# Shaping a nanobody against pyridoxamine 5'-phosphate oxidase

The surface this nanobody covers centers on a helix near the target's N-terminus, where hydrophobic side chains lie between arginines, and extends onto neighboring strands and loops. The target is pyridoxamine 5'-phosphate oxidase from Streptomycetaceae, possibly just one domain of it. Nothing here is measured: every structure and every effect is a prediction.

Target sequence: MEFEGRAALALLGRVRYGRLALTRGALPYIAVARHVVTDDSVLIRTDRSWGVDGTVVAYQADDLEAGWAVQFLGTARAFHPSTAQQALFGTDRQNDTSREPGHVYVRLDPRVHHRNDLASAW

Starting nanobody: QVQLQESGGGLVQAGGSLRLSCAASGNTDSILFSGWYRQAPGKERELVAGIFEGVGTAYADSVKGRFTISRDNAKNTVYLQMNSLKPEDTAVYYCAVVSLGSGRSGRLKRYWGQGTQVTVSS

The two are predicted to dock like this:
């Protein structure tokens, strides 16, 4: 992971939510997601119905008040989070449906393209 | 808004050790990256080692296994322990910090130390 990619991950860690861009049936979709940055990975929780496991996606988050946005591309790989990983998502702070069956957790291990360009647009 | 004070450079024989220190002061709450770069005469400045907040550490291939970066959060100080020094490590070493700026836009800003000379004699 090069400097720019790790700087983008550090920015991503300052916010809780982002958006997955994905393709289904040759059509573009955007899915809301919660994320956590740990080590050199992005852990993402989203709705199971999107079927993102094994697909190439883009993940974007931003903070418009701080003037940045970052984007990562990679293959989403489903996993079962450990108790420690679940704690990173912050059960008390998350939109936990208490039914968790509607969620899927994916890891994004990117061959990374990232953007930090909202500051320059201003 | 961030000031960096470097220390620890000097002259050492090949095989020796040095420890560089970089104390950060000012608005240090928004630091995303702290690290060390070096620049040898006639060469471009290159990343030696860095700590990315919430992500991890990175090392140049030429220093892996010999150099160790660490941070004392209570002192806002980053250290570079340099062991098994080689003449090729001779350079001016610069501490660098990247932080979110204050104010409305919160733009990323990079801060540099003054540089400290490391000279490794054969």
């Amino acid at each position: 992971m090069e400097f720019e990619g790790r700087a983008a991950l550090a920015l991503l860690g300052r916010v809780r939510y982002g958006r997955l861009a994905l393709t289904r049936g040759a059509l573009p979709y955007i899915a809301v997601a919660r994320h956590v940055v740990t080590d050199d990975s992005v852990l993402i929780r989203t709705d199971r119905s999107w079927g993102v496991d094994g697909t190439v996606v883009a993940y974007q988050a931003d903070d418009l008040e701080a003037g940045w946005a970052v984007q990562f591309l990679g293959t989403a790989r489903a996993f079962h989070p450990s108790t420690a990983q679940q704690a990173l998502f912050g059960t008390d702070r998350q939109n936990d449906t208490s039914r968790e069956p509607g969620h899927v957790y994916v890891r994004l291990d990117p061959r990374v393209h990232h953007r930090n360009d909202l500051a320059s647009a201003w | 808004q961030v000031q960096l004070q470097e220390s620890g450079g000097g002259l050492v024989q090949a095989g020796g050790s040095l420890r560089l220190s970089c104390a950060a002061s000012g608005n240090t709450d928004s630091i995303l990256f702290s690290g060390w770069y070096r620049q040898a005469p006639g060469k471009e400045r290159e990343l030696v080692a860095g700590i990315f907040e919430g992500v991890g550490t990175a090392y140049a291939d030429s220093v892996k296994g010999r150099f160790t970066i660490s941070r004392d959060n209570a002192k806002n100080t980053v250290y570079l322990q340099m062991n098994s020094l080689k003449p090729e490590d001779t350079a001016v070493y610069y501490c660098a910090v990247v932080s979110l700026g204050s104010g409305r836009s919160g733009r990323l800003k990079r801060y540099w130390g003054q540089g400290t000379q490391v000279t490794v004699s054969s």

Numbering runs sequentially along each chain, without an antibody scheme. At the start, the binder's CDR1 and CDR2 loops lie against the helix, while CDR3 touches the helix and reaches target G67 and A119. Each step makes substitutions in the running best and is compared with it.

## Step 1

Q: Binder L32 in CDR1 rests against target A10, L11 and R14, and L100 in CDR3 also meets R14. What does L32D+L100H do?

A: It ranks worse, and the variant cannot be placed reliably. Aspartate might seem to suit an arginine, but replacing both leucines with polar residues probably costs hydrophobic contact along the helix.

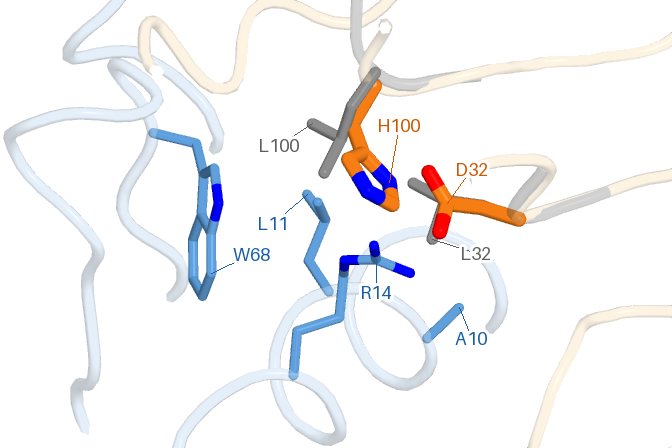
L32D+L100H laid onto the earlier pose near target A10, L11, R14 and W68, with old side chains gray, new ones orange and target residues blue. Each close-up shows one of several predicted models, with close polar atoms joined by dashes; a bond that most other predictions lack is treated as absent in the text.

## Step 2

Q: Binder L32 covers target A10, L11 and R14, while V55 in CDR2 sits against R6, L9 and A10. How does L32F+V55I fare?

A: Computed binding goes down, with no dependable pose. Both residues stay hydrophobic but grow, so crowding is plausible, though this pair cannot tell us where.

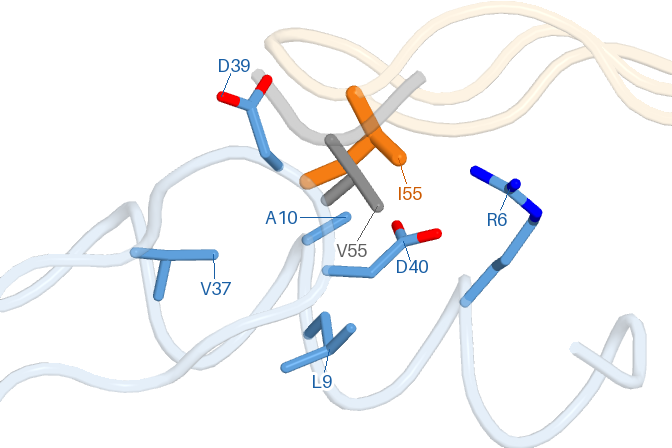
V55I beside target R6, L9, A10 and D39.

## Step 3

Q: Binder L32 lies on the helix, and S105 in CDR3 forms a backbone-to-backbone hydrogen bond with target G67. What follows from L32V+S105N?

A: The variant is a poorer predicted binder, and its position is uncertain. Valine may fall short of the surface leucine covers, or asparagine may disturb the loop.

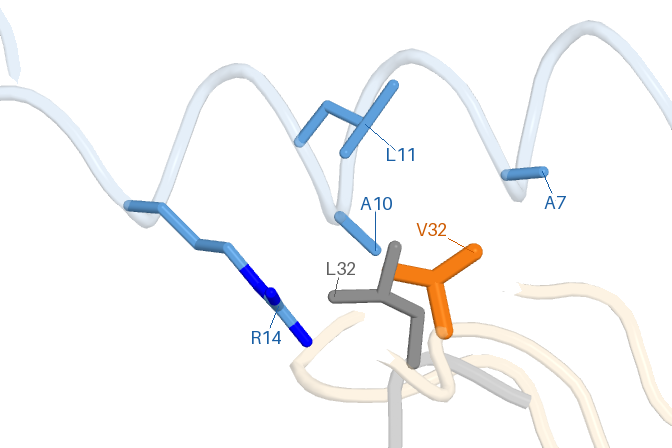
L32V with target A7, A10, L11 and R14.

## Step 4

Q: Binder V55 contacts target R6, L9 and A10, and L108 in CDR3 contacts L11. What happens with V55F+L108F?

A: The pair is expected to hurt, and no trustworthy pose emerges. Rigid rings may need more room than these sites offer, but either substitution could be responsible.

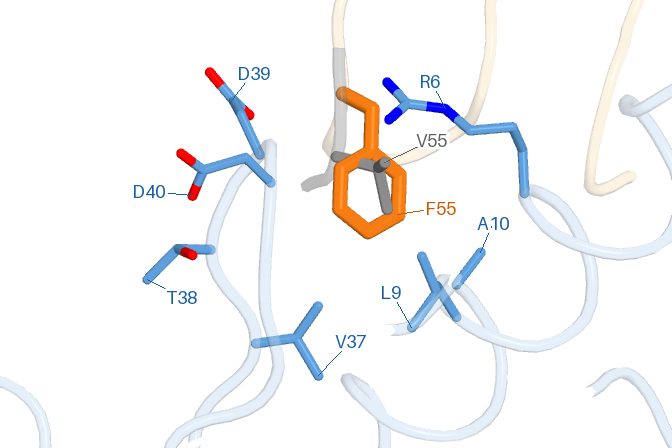
V55F among target R6, L9, A10, V37 and D39.

## Step 5

Q: What does V55I do alone, at the binder's contact with target R6, L9 and A10?

A: It ranks worse, again without a reliable placement. One added carbon is enough, which suggests a tight fit around valine. That could also account for steps 2 and 4.

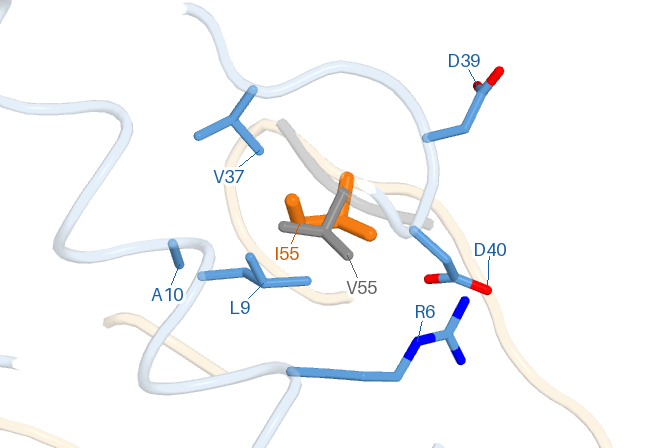
V55I near target R6, L9, A10 and D40.

## Step 6

Q: Binder L108 makes a hydrophobic contact with target L11. What is the effect of putting a charge there with L108D?

A: Computed binding goes up, and this variant becomes the running best. D108 forms a salt bridge with target R115, and the pose shifts. Binder V55 gains a backbone-to-backbone hydrogen bond with target D39 and contact with D40, and the backbone of binder G106 bonds to R115. Binder L32 and L100 lose touch with target R14. The new polar contacts probably outweigh those losses.

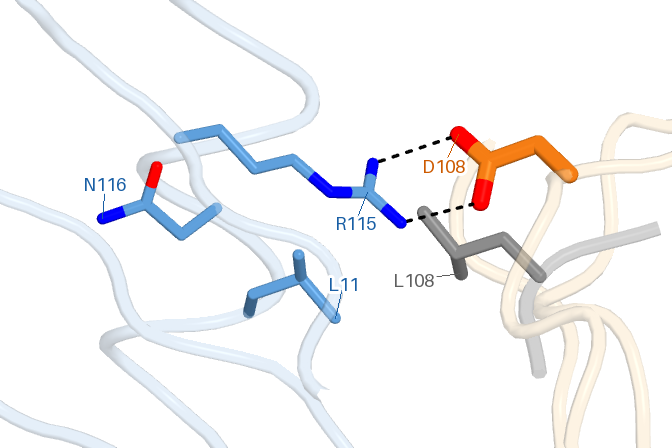
L108D with target L11, R115 and N116.

## Step 7

Q: Binder L32 now covers target A10 and L11, while T57 in CDR2 only grazes R6. How does L32T+T57F compare?

A: It is a far poorer predicted binder, with no settled pose. Threonine offers the helix less hydrophobic surface, and phenylalanine may crowd R6. Their effects cannot be separated.

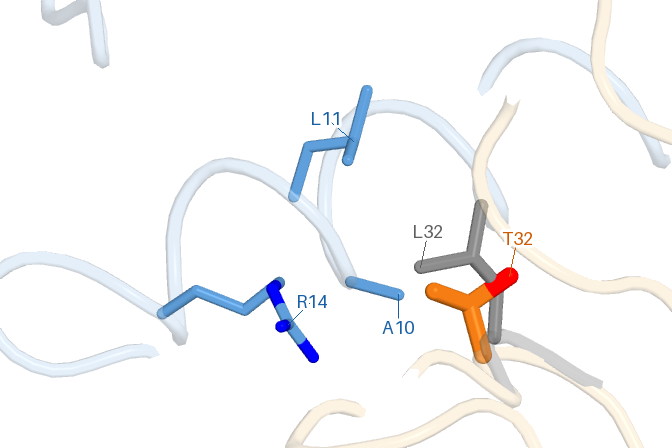
L32T laid onto the earlier pose beside target A10, L11 and R14.

## Step 8

Q: Binder L32 touches target A10 and L11, and E53 in CDR2 brushes A10. What comes of L32F+E53M?

A: It ranks about the same, so the running best stays. F32 lies against target F3, R6, A7 and A10, while M53 still only skims A10.

The pose shifts: binder L100 trades target W68 for A7, binder G101 replaces G106 in bonding to target R115, and binder S102 bonds to the backbone of target A66. Gains and losses seem to cancel, and a ring at position 32 appears tolerable in this setting.

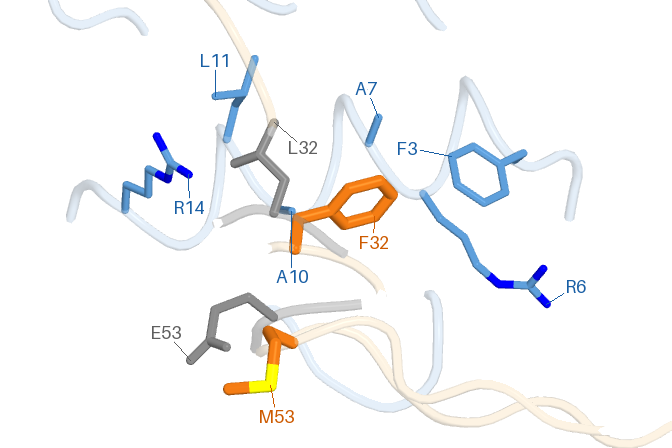
L32F+E53M along target F3, R6, A7, A10, L11 and R14.

## Step 9

Q: Binder S30 in CDR1 hardly reaches target R14, and A58 beside CDR2 hardly reaches R6. What does S30G+A58Q do?

A: The pair is expected to help, and both substitutions join the running best. G30 and Q58 remain just as marginal to those arginines, so the contacts do not explain the gain. Glycine might ease the loop's shape, but neither substitution is tested alone.

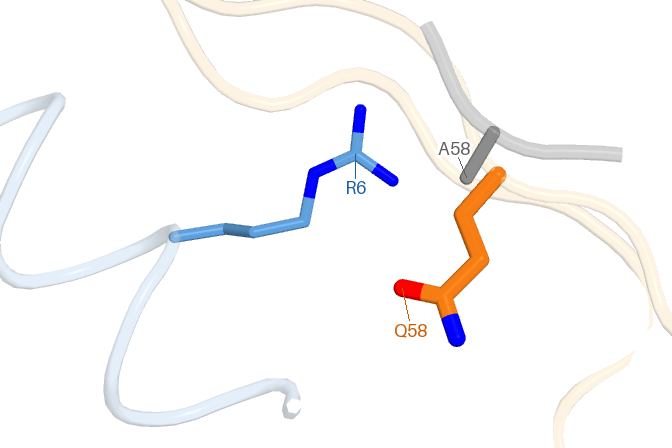
A58Q next to target R6.

## Step 10

Q: Binder R107 in CDR3 lies against target D117 and forms a salt bridge with it. How does R107K fare?

A: Computed binding is essentially unchanged, and the variant is not kept. K107 still touches D117, though without the salt bridge. Keeping a positive charge near the aspartate may be enough.

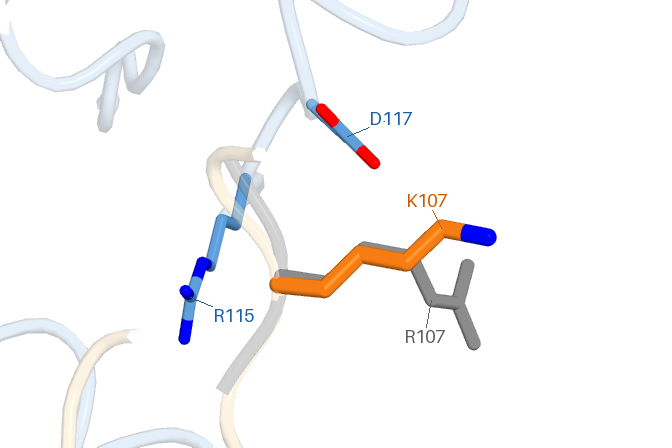
R107K with target R115 and D117.

## Step 11

Q: Binder F52 in CDR2 spans target F3, R6 and A7, and its neighbor E53 grazes A10. What follows from F52V+E53P?

A: It ranks far worse, and no placement is convincing. Valine cannot cover what the ring covers, and proline may distort the loop. Either could account for the drop.

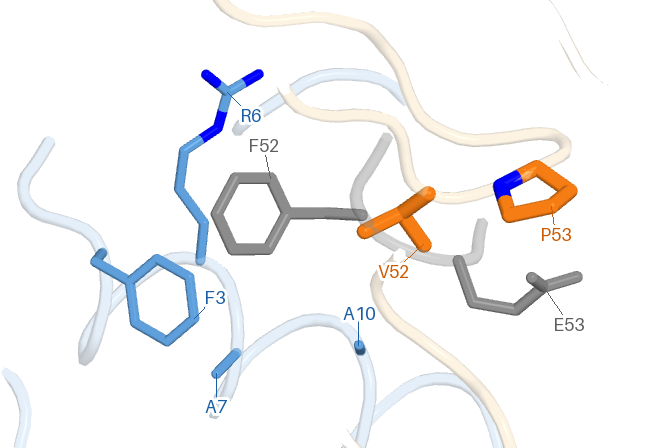
F52V+E53P laid onto the earlier pose near target F3, R6, A7 and A10.

## Step 12

Q: Binder E53 brushes target A10, V55 contacts L9, A10 and D40 and bonds to the D39 backbone, and R107 pairs with D117. What about E53M+V55I+R107E?

A: Computed binding goes down sharply, leaving the pose unresolved. V55I already ranks worse alone in step 5, and R107E would put like charges together at D117. Both are suspects, while E53M is part of the neutral pair in step 8.

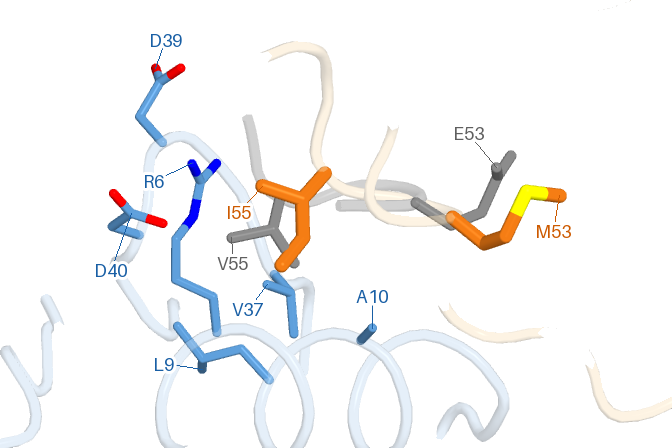
V55I and E53M near target R6, L9, A10, D39 and D40.

## Step 13

Q: Binder S105 now makes only glancing contact with target A66 and A119. What does S105D do?

A: It is expected to hurt and is set aside. D105 holds no steady contact with the target, although binder V55 regains target R6. The carboxylate may carry a cost without finding a partner in this version of the loop.

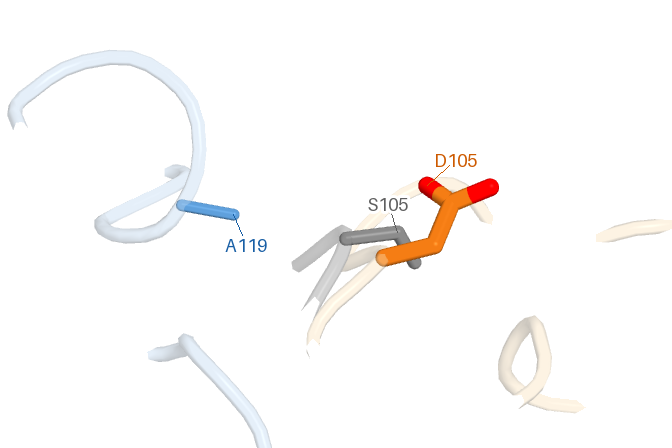
S105D near target A119.

## Step 14

Q: Binder R104 in CDR3 rests against target E65. What happens when R104M keeps a long side chain but removes its charge?

A: The result is a much poorer predicted binder. M104 leaves E65 and only brushes target A119. Since this substitution stands alone, attraction between arginine and glutamate is a good candidate for what is lost.

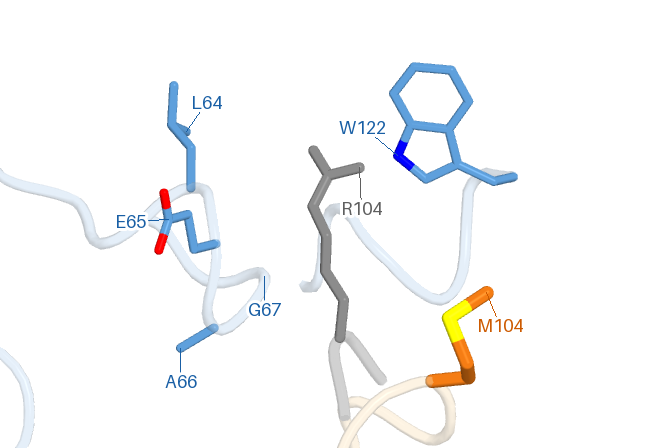
R104M with target L64, E65, A66, G67 and W122.

## Step 15

Q: In CDR1, binder D29 lightly touches target R14, and F33 lies against target F3. How does D29S+F33M compare?

A: It ranks far worse, with no pose to rely on. The pair removes both a negative charge near an arginine and a contact between aromatic rings, and either may matter.

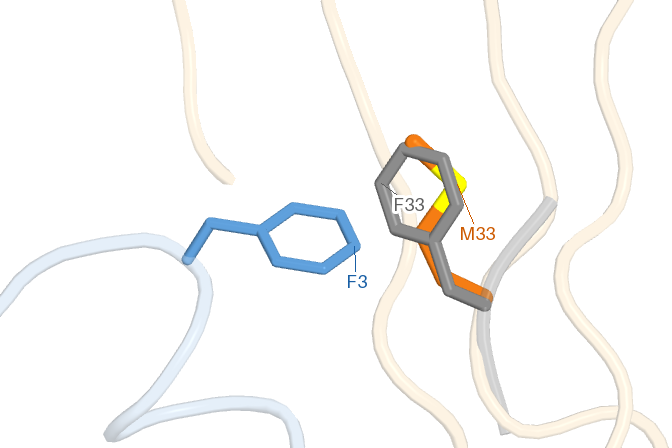
F33M beside target F3.

## Step 16

Q: Binder S105 skims target A66 and A119, R107 forms a salt bridge with D117, and D108 forms one with R115. What comes of S105D+R107K+D108L?

A: This is a better predicted binder and becomes the running best. D105 lightly touches target A66, G67, D117 and A119, K107 forms a salt bridge with D117, and L108 lies against R115. Target R14 gains a hydrogen bond from the backbone of binder I31, contact with L32 and a salt bridge with E53.

Alone, S105D ranks worse and R107K is neutral, while D108L reverses step 6, so context evidently matters. Moving the negative charge from 108 to 105 may let the binder engage R14 while holding R115, but no single substitution can take the credit.

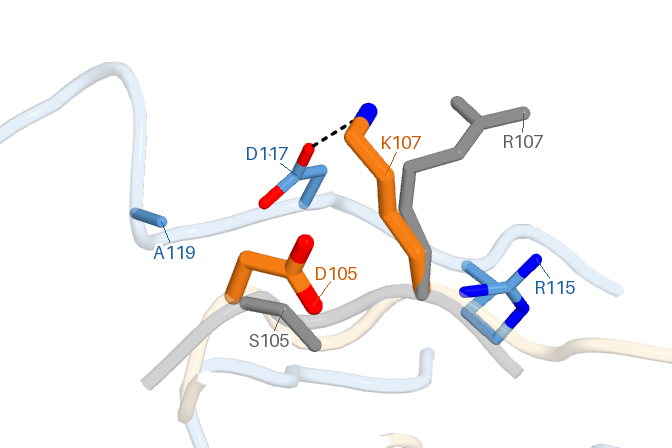
S105D and R107K with target R115, D117 and A119.

## What the target wants

The best design overall comes from step 16. It carries S30G+A58Q+S105D+R107K, with position 108 back to leucine. It ranks far better than the start, and its predicted interface is moderately confident.

Final nanobody: QVQLQESGGGLVQAGGSLRLSCAASGNTDGILFSGWYRQAPGKERELVAGIFEGVGTQYADSVKGRFTISRDNAKNTVYLQMNSLKPEDTAVYYCAVVSLGSGRDGKLKRYWGQGTQVTVSS

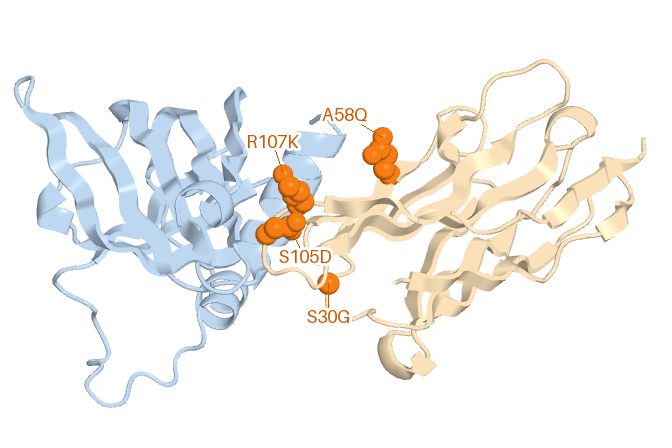
The final complex, with the target pale blue, the binder pale orange and side chains that differ from the start shown as orange spheres.

Along the helix, the predictions favor hydrophobic cover. Binder F33, F52 and V98 gather around target F3, L32 covers A10 and L11, and L100 meets L11 and W68. Binder V55 fits against target L9 and A10 and bonds to the D39 backbone, and every variant that enlarges it ranks worse.

Around this core, the predictions favor polar partners. Target R14 takes a salt bridge from binder E53 and hydrogen bonds from the backbones of D29 and I31, while target R6 bonds to binder Q58. CDR3 needs positive side chains facing the target's acids: arginine at 104 for E65, and arginine or lysine at 107 for D117. The backbone of binder G106 holds target A66 and R115, and either aspartate or leucine at 108 can meet R115, depending on the rest of the loop.

The clearest things to avoid are extra bulk at 55, loss of the charge at 104, and aspartate at 105 without accompanying changes. Small or polar residues at 32, loss of the rings at 33 or 52, and an acid at 107 also look unfavorable, though that evidence comes only from combined substitutions.